Engineer: The target is CIC11C00000005368 from [Candida] intermedia, possibly just one domain of it: MGSLVELMADLAPIVSNSTLDSALIDQLEADLGTLPSQYIDLLKSANGQDITFGNFIHFKGLQPSCWASNYYDAFDEFYGLLSLRHEIEVCKEDLGTQWIPIGGSTGGNHICLCVKGPMTGQLWFWDHEQTPDFDVHKVESGMYLAADTLLDFVQKLEVNAIENENVRGVLSCELDF

The starting minibinder is: SPELGDEEKASLQRTLHEARRRIRAAAEQGYTSATLRVELANDSDPSSSVVIRYNVTVIQRGDGISIRFDRLRVRVRRR

Predicted complex (target, then binder):
Amino acid sequence: MGSLVELMADLAPIVSNSTLDSALIDQLEADLGTLPSQYIDLLKSANGQDITFGNFIHFKGLQPSCWASNYYDAFDEFYGLLSLRHEIEVCKEDLGTQWIPIGGSTGGNHICLCVKGPMTGQLWFWDHEQTPDFDVHKVESGMYLAADTLLDFVQKLEVNAIENENVRGVLSCELDF
Amino acid sequence: SPELGDEEKASLQRTLHEARRRIRAAAEQGYTSATLRVELANDSDPSSSVVIRYNVTVIQRGDGISIRFDRLRVRVRRR
């Protein structure tokens, strides 16, 4: 199997040319415990950098989410090591130590990786407006199963050319800094 | 969860994706917050629209950036 970044070649992934010190991955596992090997492979394949995309990307989840009853949710990026550290800290009160937010979806939502217990390796879509309710065995609410493994998730990513081409659409969008 | 229909959510997802790119670029220029107002066609009542507002916070620690969207309110605006 080629690297996870290579599997995404058709999505126009954008990864910085610079390489972060590999010791940062070692430190991450020293702090969090052993992480799923597919996720470590992803981090290494991107040299520890963020993976963003030149296209609008979506994935078909295994459960319908509060954002999409048709199972398709948007996906924006995988966090590189520095961004990941920030996201872990920001989300720690909601995600505890069982989950880490390894990727971003629209509106501040996350793709979360289970790192402890029987769900280890699964990816779940977290609507950040909901407080997740879970234990080591199951998720009761607030997150929706996206994929059984990171490899499965990566293989489900697709360019979403125009999801809204037949919708009346956005009448206005004002972003003020 | 919001009271938006599926097509309204799809339009919003694309808009938020584009907004995130602009916010990331602004964060690199030192901005730490933004406000976002999105107005969508109301699928259930064509004589009105749905207005969604967000406060956006950029958290920067070292070289990492975290962008948080806090949805404030969803309102129906009559035309």
């Amino acid at each position: 199997m080629g690297s996870l970044v290579e599997l995404m070649a058709d999505l126009a992934p954008i990864v910085s040319n610079s390489t972060l010190d590999s010791a940062l991955i070692d430190q991450l596992e020293a702090d969090l415990g052993t992480l799923p090997s597919q996720y470590i492979d992803l981090l290494k394949s991107a040299n520890g950098q963020d993976i963003t995309f030149g296209n609008f990307i979506h994935f078909k989840g295994l459960q319908p989410s509060c954002w999409a009853s048709n199972y398709y949710d948007a996906f924006d990026e995988f966090y590189g090591l520095l961004s990941l550290r920030h996201e872990i800290e920001v989300c720690k009160e909601d995600l505890g130590t069982q989950w880490i937010p390894i990727g971003g979806s629209t509106g501040g939502n996350h793709i979360c990786l289970c790192v402890k217990g029987p769900m280890t390796g699964q990816l779940w879509f977290w609507d950040h407006e909901q407080t997740p309710d879970f234990d080591v065995h199951k998720v009761e609410s607030g997150m929706y199963l996206a994929a059984d493994t990171l490899l499965d998730f990566v293989q489900k990513l697709e360019v979403n050319a125009i999801e809204n081409e037949n919708v009346r659409g956005v009448l206005s969008c004002e972003l003020d800094f | 969860s919001p009271e938006l229909g599926d097509e309204e959510k799809a339009s919003l997802q694309r808009t938020l994706h584009e907004a995130r790119r602009r916010i990331r670029a602004a964060a690199e220029q030192g901005y730490t917050s933004a406000t976002l107002r999105v107005e969508l066609a109301n699928d259930s009542d064509p004589s009105s629209s749905v207005v969604i507002r967000y406060n956006v916070t950029v958290i920067q620690r070292g070289d990492g950036i975290s962008i948080r969207f806090d949805r404030l309110r969803v309102r129906v605006r009559r035309r």

Analyst: Every structure and outcome here is a prediction, and none rests on measured binding.

Engineer: What does R61N, in the binder's second strand, do?

Analyst: It is predicted to strengthen binding, and becomes the parent. The arginine lay against target H86, with a backbone hydrogen bond to it. Asparagine gives up that bond but nestles against L82, S83 and H86, so a compact side chain may suit this helical surface. Nearby, binder D63 and I65 gain hydrogen bonds to target Q49 and D50.

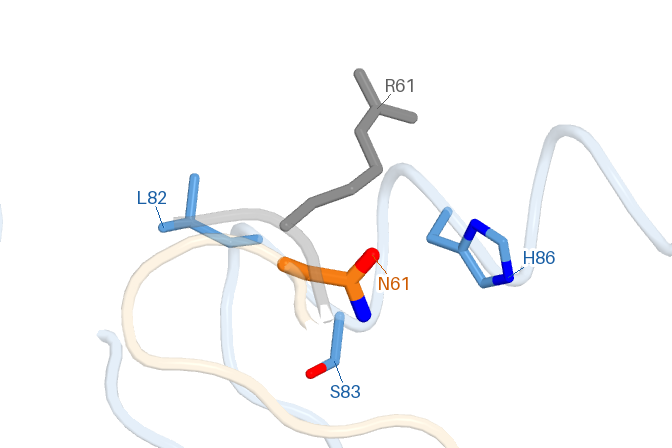
R61N beside target L82, S83 and H86, with the old binder laid onto the new pose, the old side chain gray, the new one orange and target residues blue. Dashes in these pictures mark polar contacts in a single prediction; some don't hold up in repeat predictions, and the text doesn't count them.

Engineer: How about D6R+T15I+I23W, all in the binder's helix?

Analyst: The predicted effect is strongly negative. Position 6 trades its hydrogen bond to target S69 for one to the A68 backbone, and position 15 moves from target C173 to V170. Tryptophan meets L175 and F177, as isoleucine did. Binder H17 loses its bonds to target N55 and D76, so the added bulk may shift the helix, though no swap can be singled out.

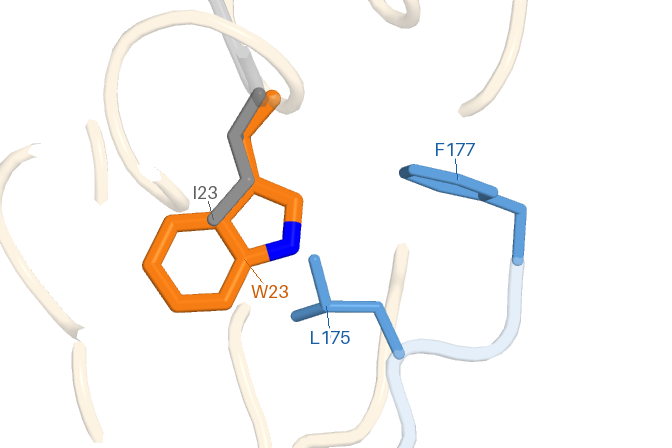
I23W with target L175 and F177.

Engineer: And D6E by itself?

Analyst: The modelled interface is essentially unchanged, so the parent stays. Either acid hydrogen-bonds to target S69, which suggests there is room for the extra length but no reward for it.

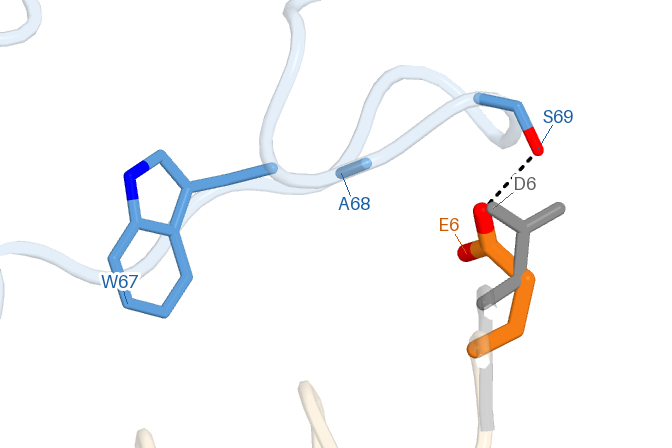
D6E near target W67, A68 and S69.

Engineer: What comes of R20K+I65V?

Analyst: The pair outperforms the parent in silico and replaces it. In the helix, lysine keeps arginine's salt bridges to target D76 and E77 and adds a hydrogen bond to the S105 backbone. In the third strand, valine retains the backbone bond to target D50 but drops the one to S83, which now bonds with binder N61. Lysine's smaller tip may fit this acidic patch well, but the swaps share the credit.

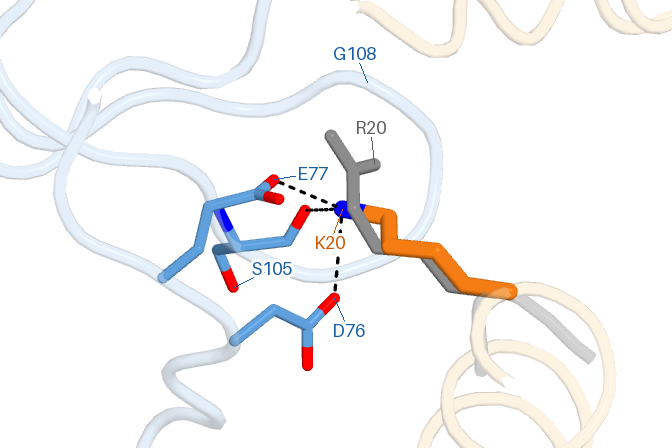
R20K among target D76, E77, S105 and G108.

Engineer: Where does R14K+L16E+D63S lead?

Analyst: The modelled interface deteriorates sharply. In the helix, K14 keeps touching target F56 and adds E163 and V167, while E16 exchanges leucine's contact with T106 for a hydrogen bond to the G107 backbone. Loop position 63 switches its bond from target S18 to Q49. Placing a charge where leucine sat against the target could be costly, although the other swaps may contribute.

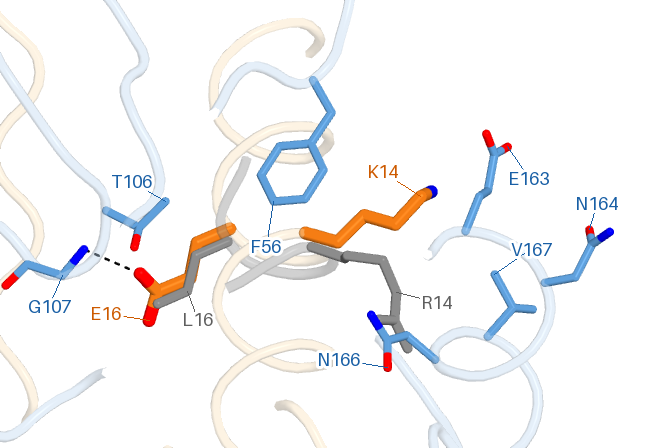
R14K and L16E with target F56, T106, G107, E163, N164, N166 and V167.

Engineer: What about N61D+F69H?

Analyst: It is predicted to weaken binding considerably. Aspartate loses asparagine's contacts with target L82 and S83, including the hydrogen bond, and touches H86 instead. Histidine, in the third strand, stays against target G107 and adds G108. One plausible cause is a negative charge brought near the target's acidic E87, but this pair doesn't separate the effects.

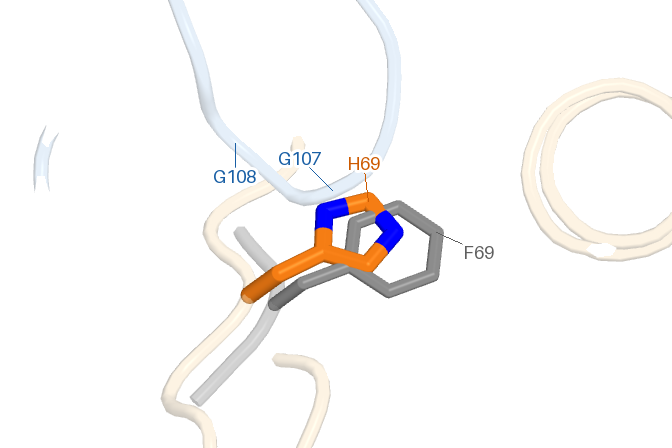
F69H against target G107 and G108.

Engineer: How does the helix take S11N+R14F+T15A?

Analyst: The modelled interface improves, making this the new parent. Serine only grazed the target, whereas N11 hydrogen-bonds to N166 and rests against G169. F14 keeps arginine's contact with target F56 and adds V167, and A15 meets V170 where threonine met C173. Binder R22 also gains a bond to the target's C173 backbone. Nonpolar side chains seem well matched to this hydrophobic patch, though the gain belongs to the set.

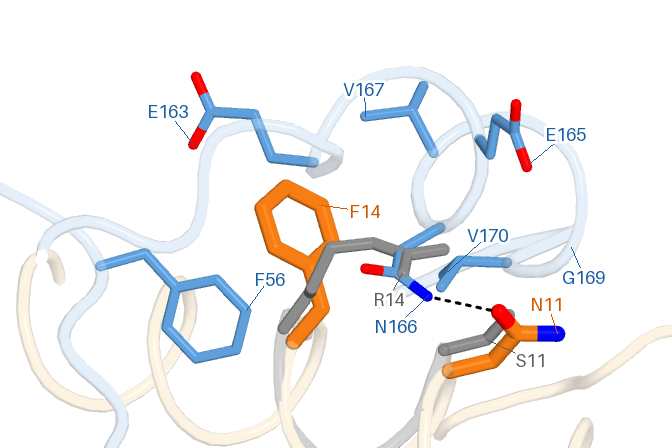
R14F and S11N with target F56, E163, E165, N166, V167, G169 and V170.

Engineer: What happens with A10Y+F69H+R79I?

Analyst: The predicted effect is about neutral, and the swaps aren't kept. Alanine hardly reached the target, while Y10 touches F56 and I162 and hydrogen-bonds to N160. H69 adds a bond to the target's G108 backbone, and the binder's terminal residue loses its faint contact with L171. Binder N11 lets go of N166, so gains and losses may cancel. F69H is tolerable in this company, which points more suspicion at N61D earlier.

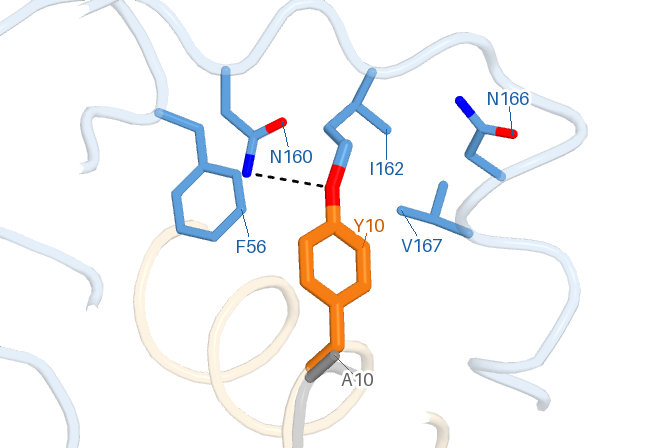
A10Y with target F56, N160, I162, N166 and V167.

Engineer: And A34S+N61R, which restores the original arginine?

Analyst: That underperforms the parent in silico. R61 keeps a hydrogen bond to target S83, forms salt bridges with E77 and E87, and touches Y79 and H86. In the first strand, however, serine loses alanine's contact with target F177, and binder L16 and K20 lose their packing against T106 and D76. The new salt bridges apparently don't make up for that, which fits the earlier preference for asparagine.

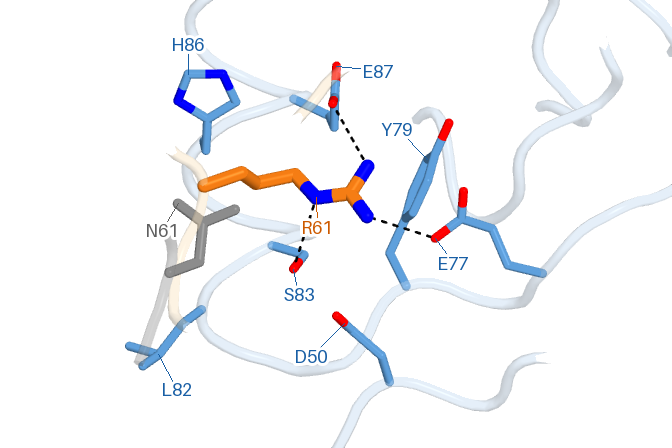
N61R with target D50, E77, Y79, L82, S83, H86 and E87.

Engineer: What is the result of D6T+A10H+V65S?

Analyst: Predicted binding weakens a great deal. T6 no longer hydrogen-bonds to target S69, and S65 loses the backbone bond to D50. H10 reaches the target's W67 backbone, but binder N11 loses N166. Valine favors strand structure more than serine does, so that swap may loosen the local backbone, although its share is uncertain.

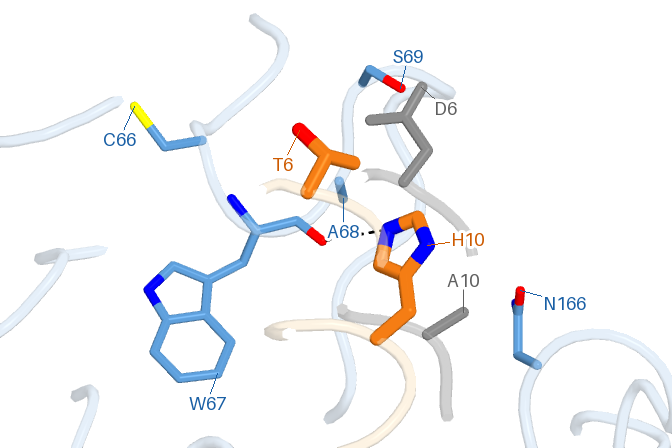
A10H and D6T near target C66, W67, A68, S69 and N166.

Engineer: How does F14L+T35D+E39Y fare?

Analyst: Its predicted effect is negative. Leucine still touches target F56 and V167. In the first strand, positions 35 and 39 keep their backbone pairing with target D176, L171 and S172, though tyrosine lies against S172 and E174 where glutamate lay against L171. The N11 bond to target N166 disappears. With so much preserved, the contacts explain the decline only partly.

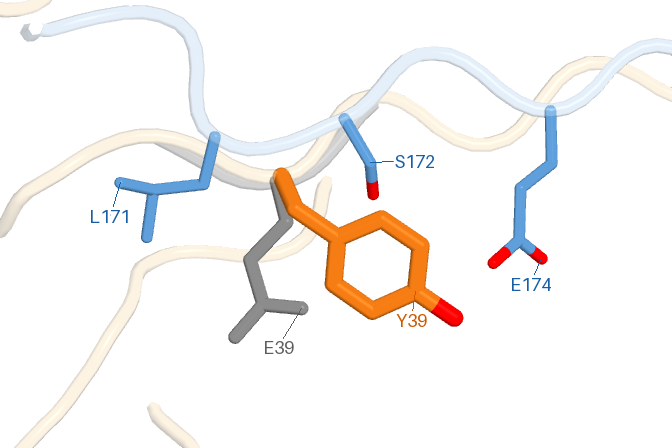
E39Y beside target L171, S172 and E174.

Engineer: What if the combination is D6Y+A10S+F14L?

Analyst: It underperforms badly in silico. Y6 leaves target S69 for A68 and N70, S10 makes no lasting contact, and L14 retains F56 but loses V167. Binder N11 and R22 also lose their bonds to target N166 and C173. Both designs with F14L fall behind, hinting that the aromatic ring is useful, but neither tests it alone.

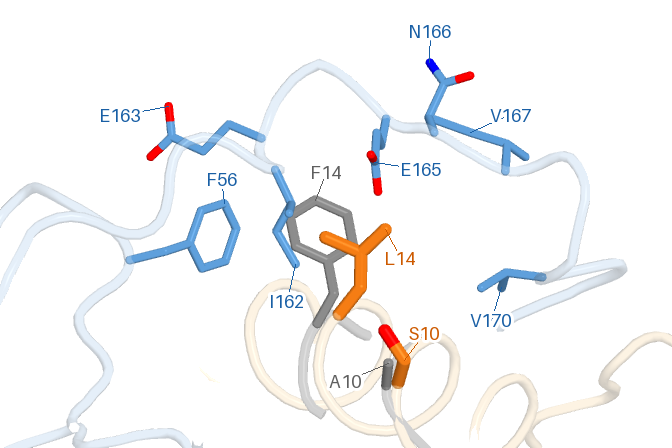
F14L and A10S with target F56, I162, E163, E165, N166, V167 and V170.

Engineer: What does H17R+R24K do along the helix?

Analyst: The modelled interface deteriorates. R17 still touches target F56, but replaces histidine's hydrogen bond to D76 with bonds to the F53 and N55 backbone. K24 keeps the salt bridge to target E77 and loses T52. Neighboring binder K20 and R21 lose contacts with target D76 and G54, so the pair may disturb a closely fitted polar network.

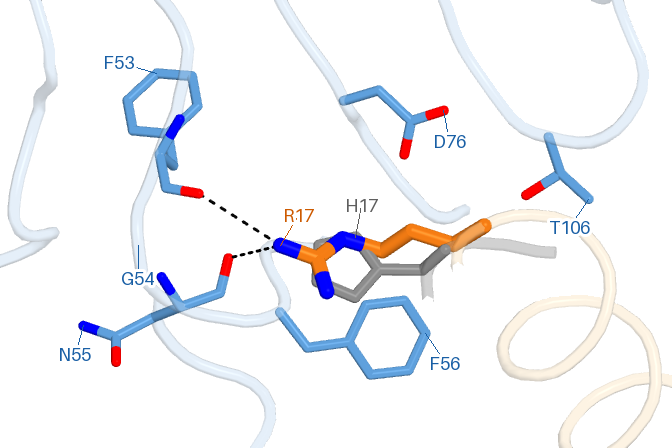
H17R with target F53, G54, N55, F56, D76 and T106.

Engineer: And L36F+I59L, in the first and second strands?

Analyst: These are predicted to weaken binding. F36 keeps leucine's contact with target L175 and adds C173, while L59 touches H86 as isoleucine did. Binder N11, R22 and N61 lose their hydrogen bonds to target N166, C173 and S83. The larger ring may crowd the area around C173, though I59L could also matter.

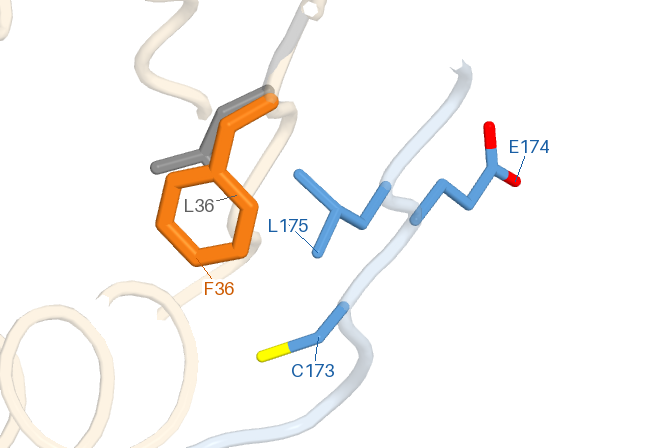
L36F beside target C173, E174 and L175.

Engineer: What about I23K+L40R?

Analyst: The predicted effect is severely negative, and the binder can't be placed reliably on the target, so its new contacts are unknown. In the parent, I23 in the helix rests against target L175 and F177, and L40 in the first strand against V170. Charged side chains probably suit these nonpolar sites poorly, and either swap might be responsible.

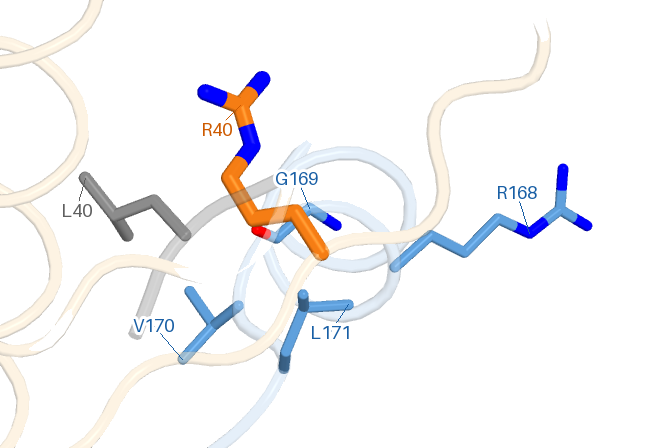
L40R near target R168, G169, V170 and L171, with the variant laid onto the parent's pose.

Engineer: Which design is best overall?

Analyst: The one carrying R61N, R20K+I65V and S11N+R14F+T15A. It far outperforms the start in silico, and its interface is predicted with confidence. Its sequence is: SPELGDEEKANLQFALHEAKRRIRAAAEQGYTSATLRVELANDSDPSSSVVIRYNVTVIQNGDGVSIRFDRLRVRVRRR

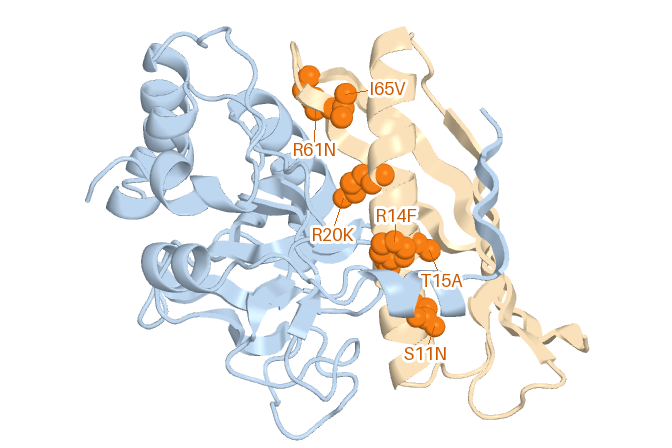
The whole final complex, with the target pale blue, the binder pale orange and side chains that differ from the start as orange spheres.

Engineer: So what does this target want from a binder?

Analyst: The predictions favor a strand that pairs with the target's G169 to D176 stretch through the backbone of binder positions 35, 37, 39 and 41. Around it they favor nonpolar side chains: binder I23, A34 and L36 at target L175 and F177, A15 and L40 at V170, and F14 at F56 and V167. Binder L12 and L16 cover target W67 and T106.

At the target's acidic D76 and E77, the favored partners are H17, K20 and R24. Elsewhere, predictions favor compact neutral residues, with N61 at target S83, N11 at N166 and V65 beside D50, along with either acid at position 6 for S69.

They disfavor charges at binder positions 16, 23, 40 and 61, and larger rings at 23 and 36, and extra contacts alone are no sign of progress. Only R61N and D6E appear as lone swaps, so the other preferences are inferred from combinations or from contacts that persist.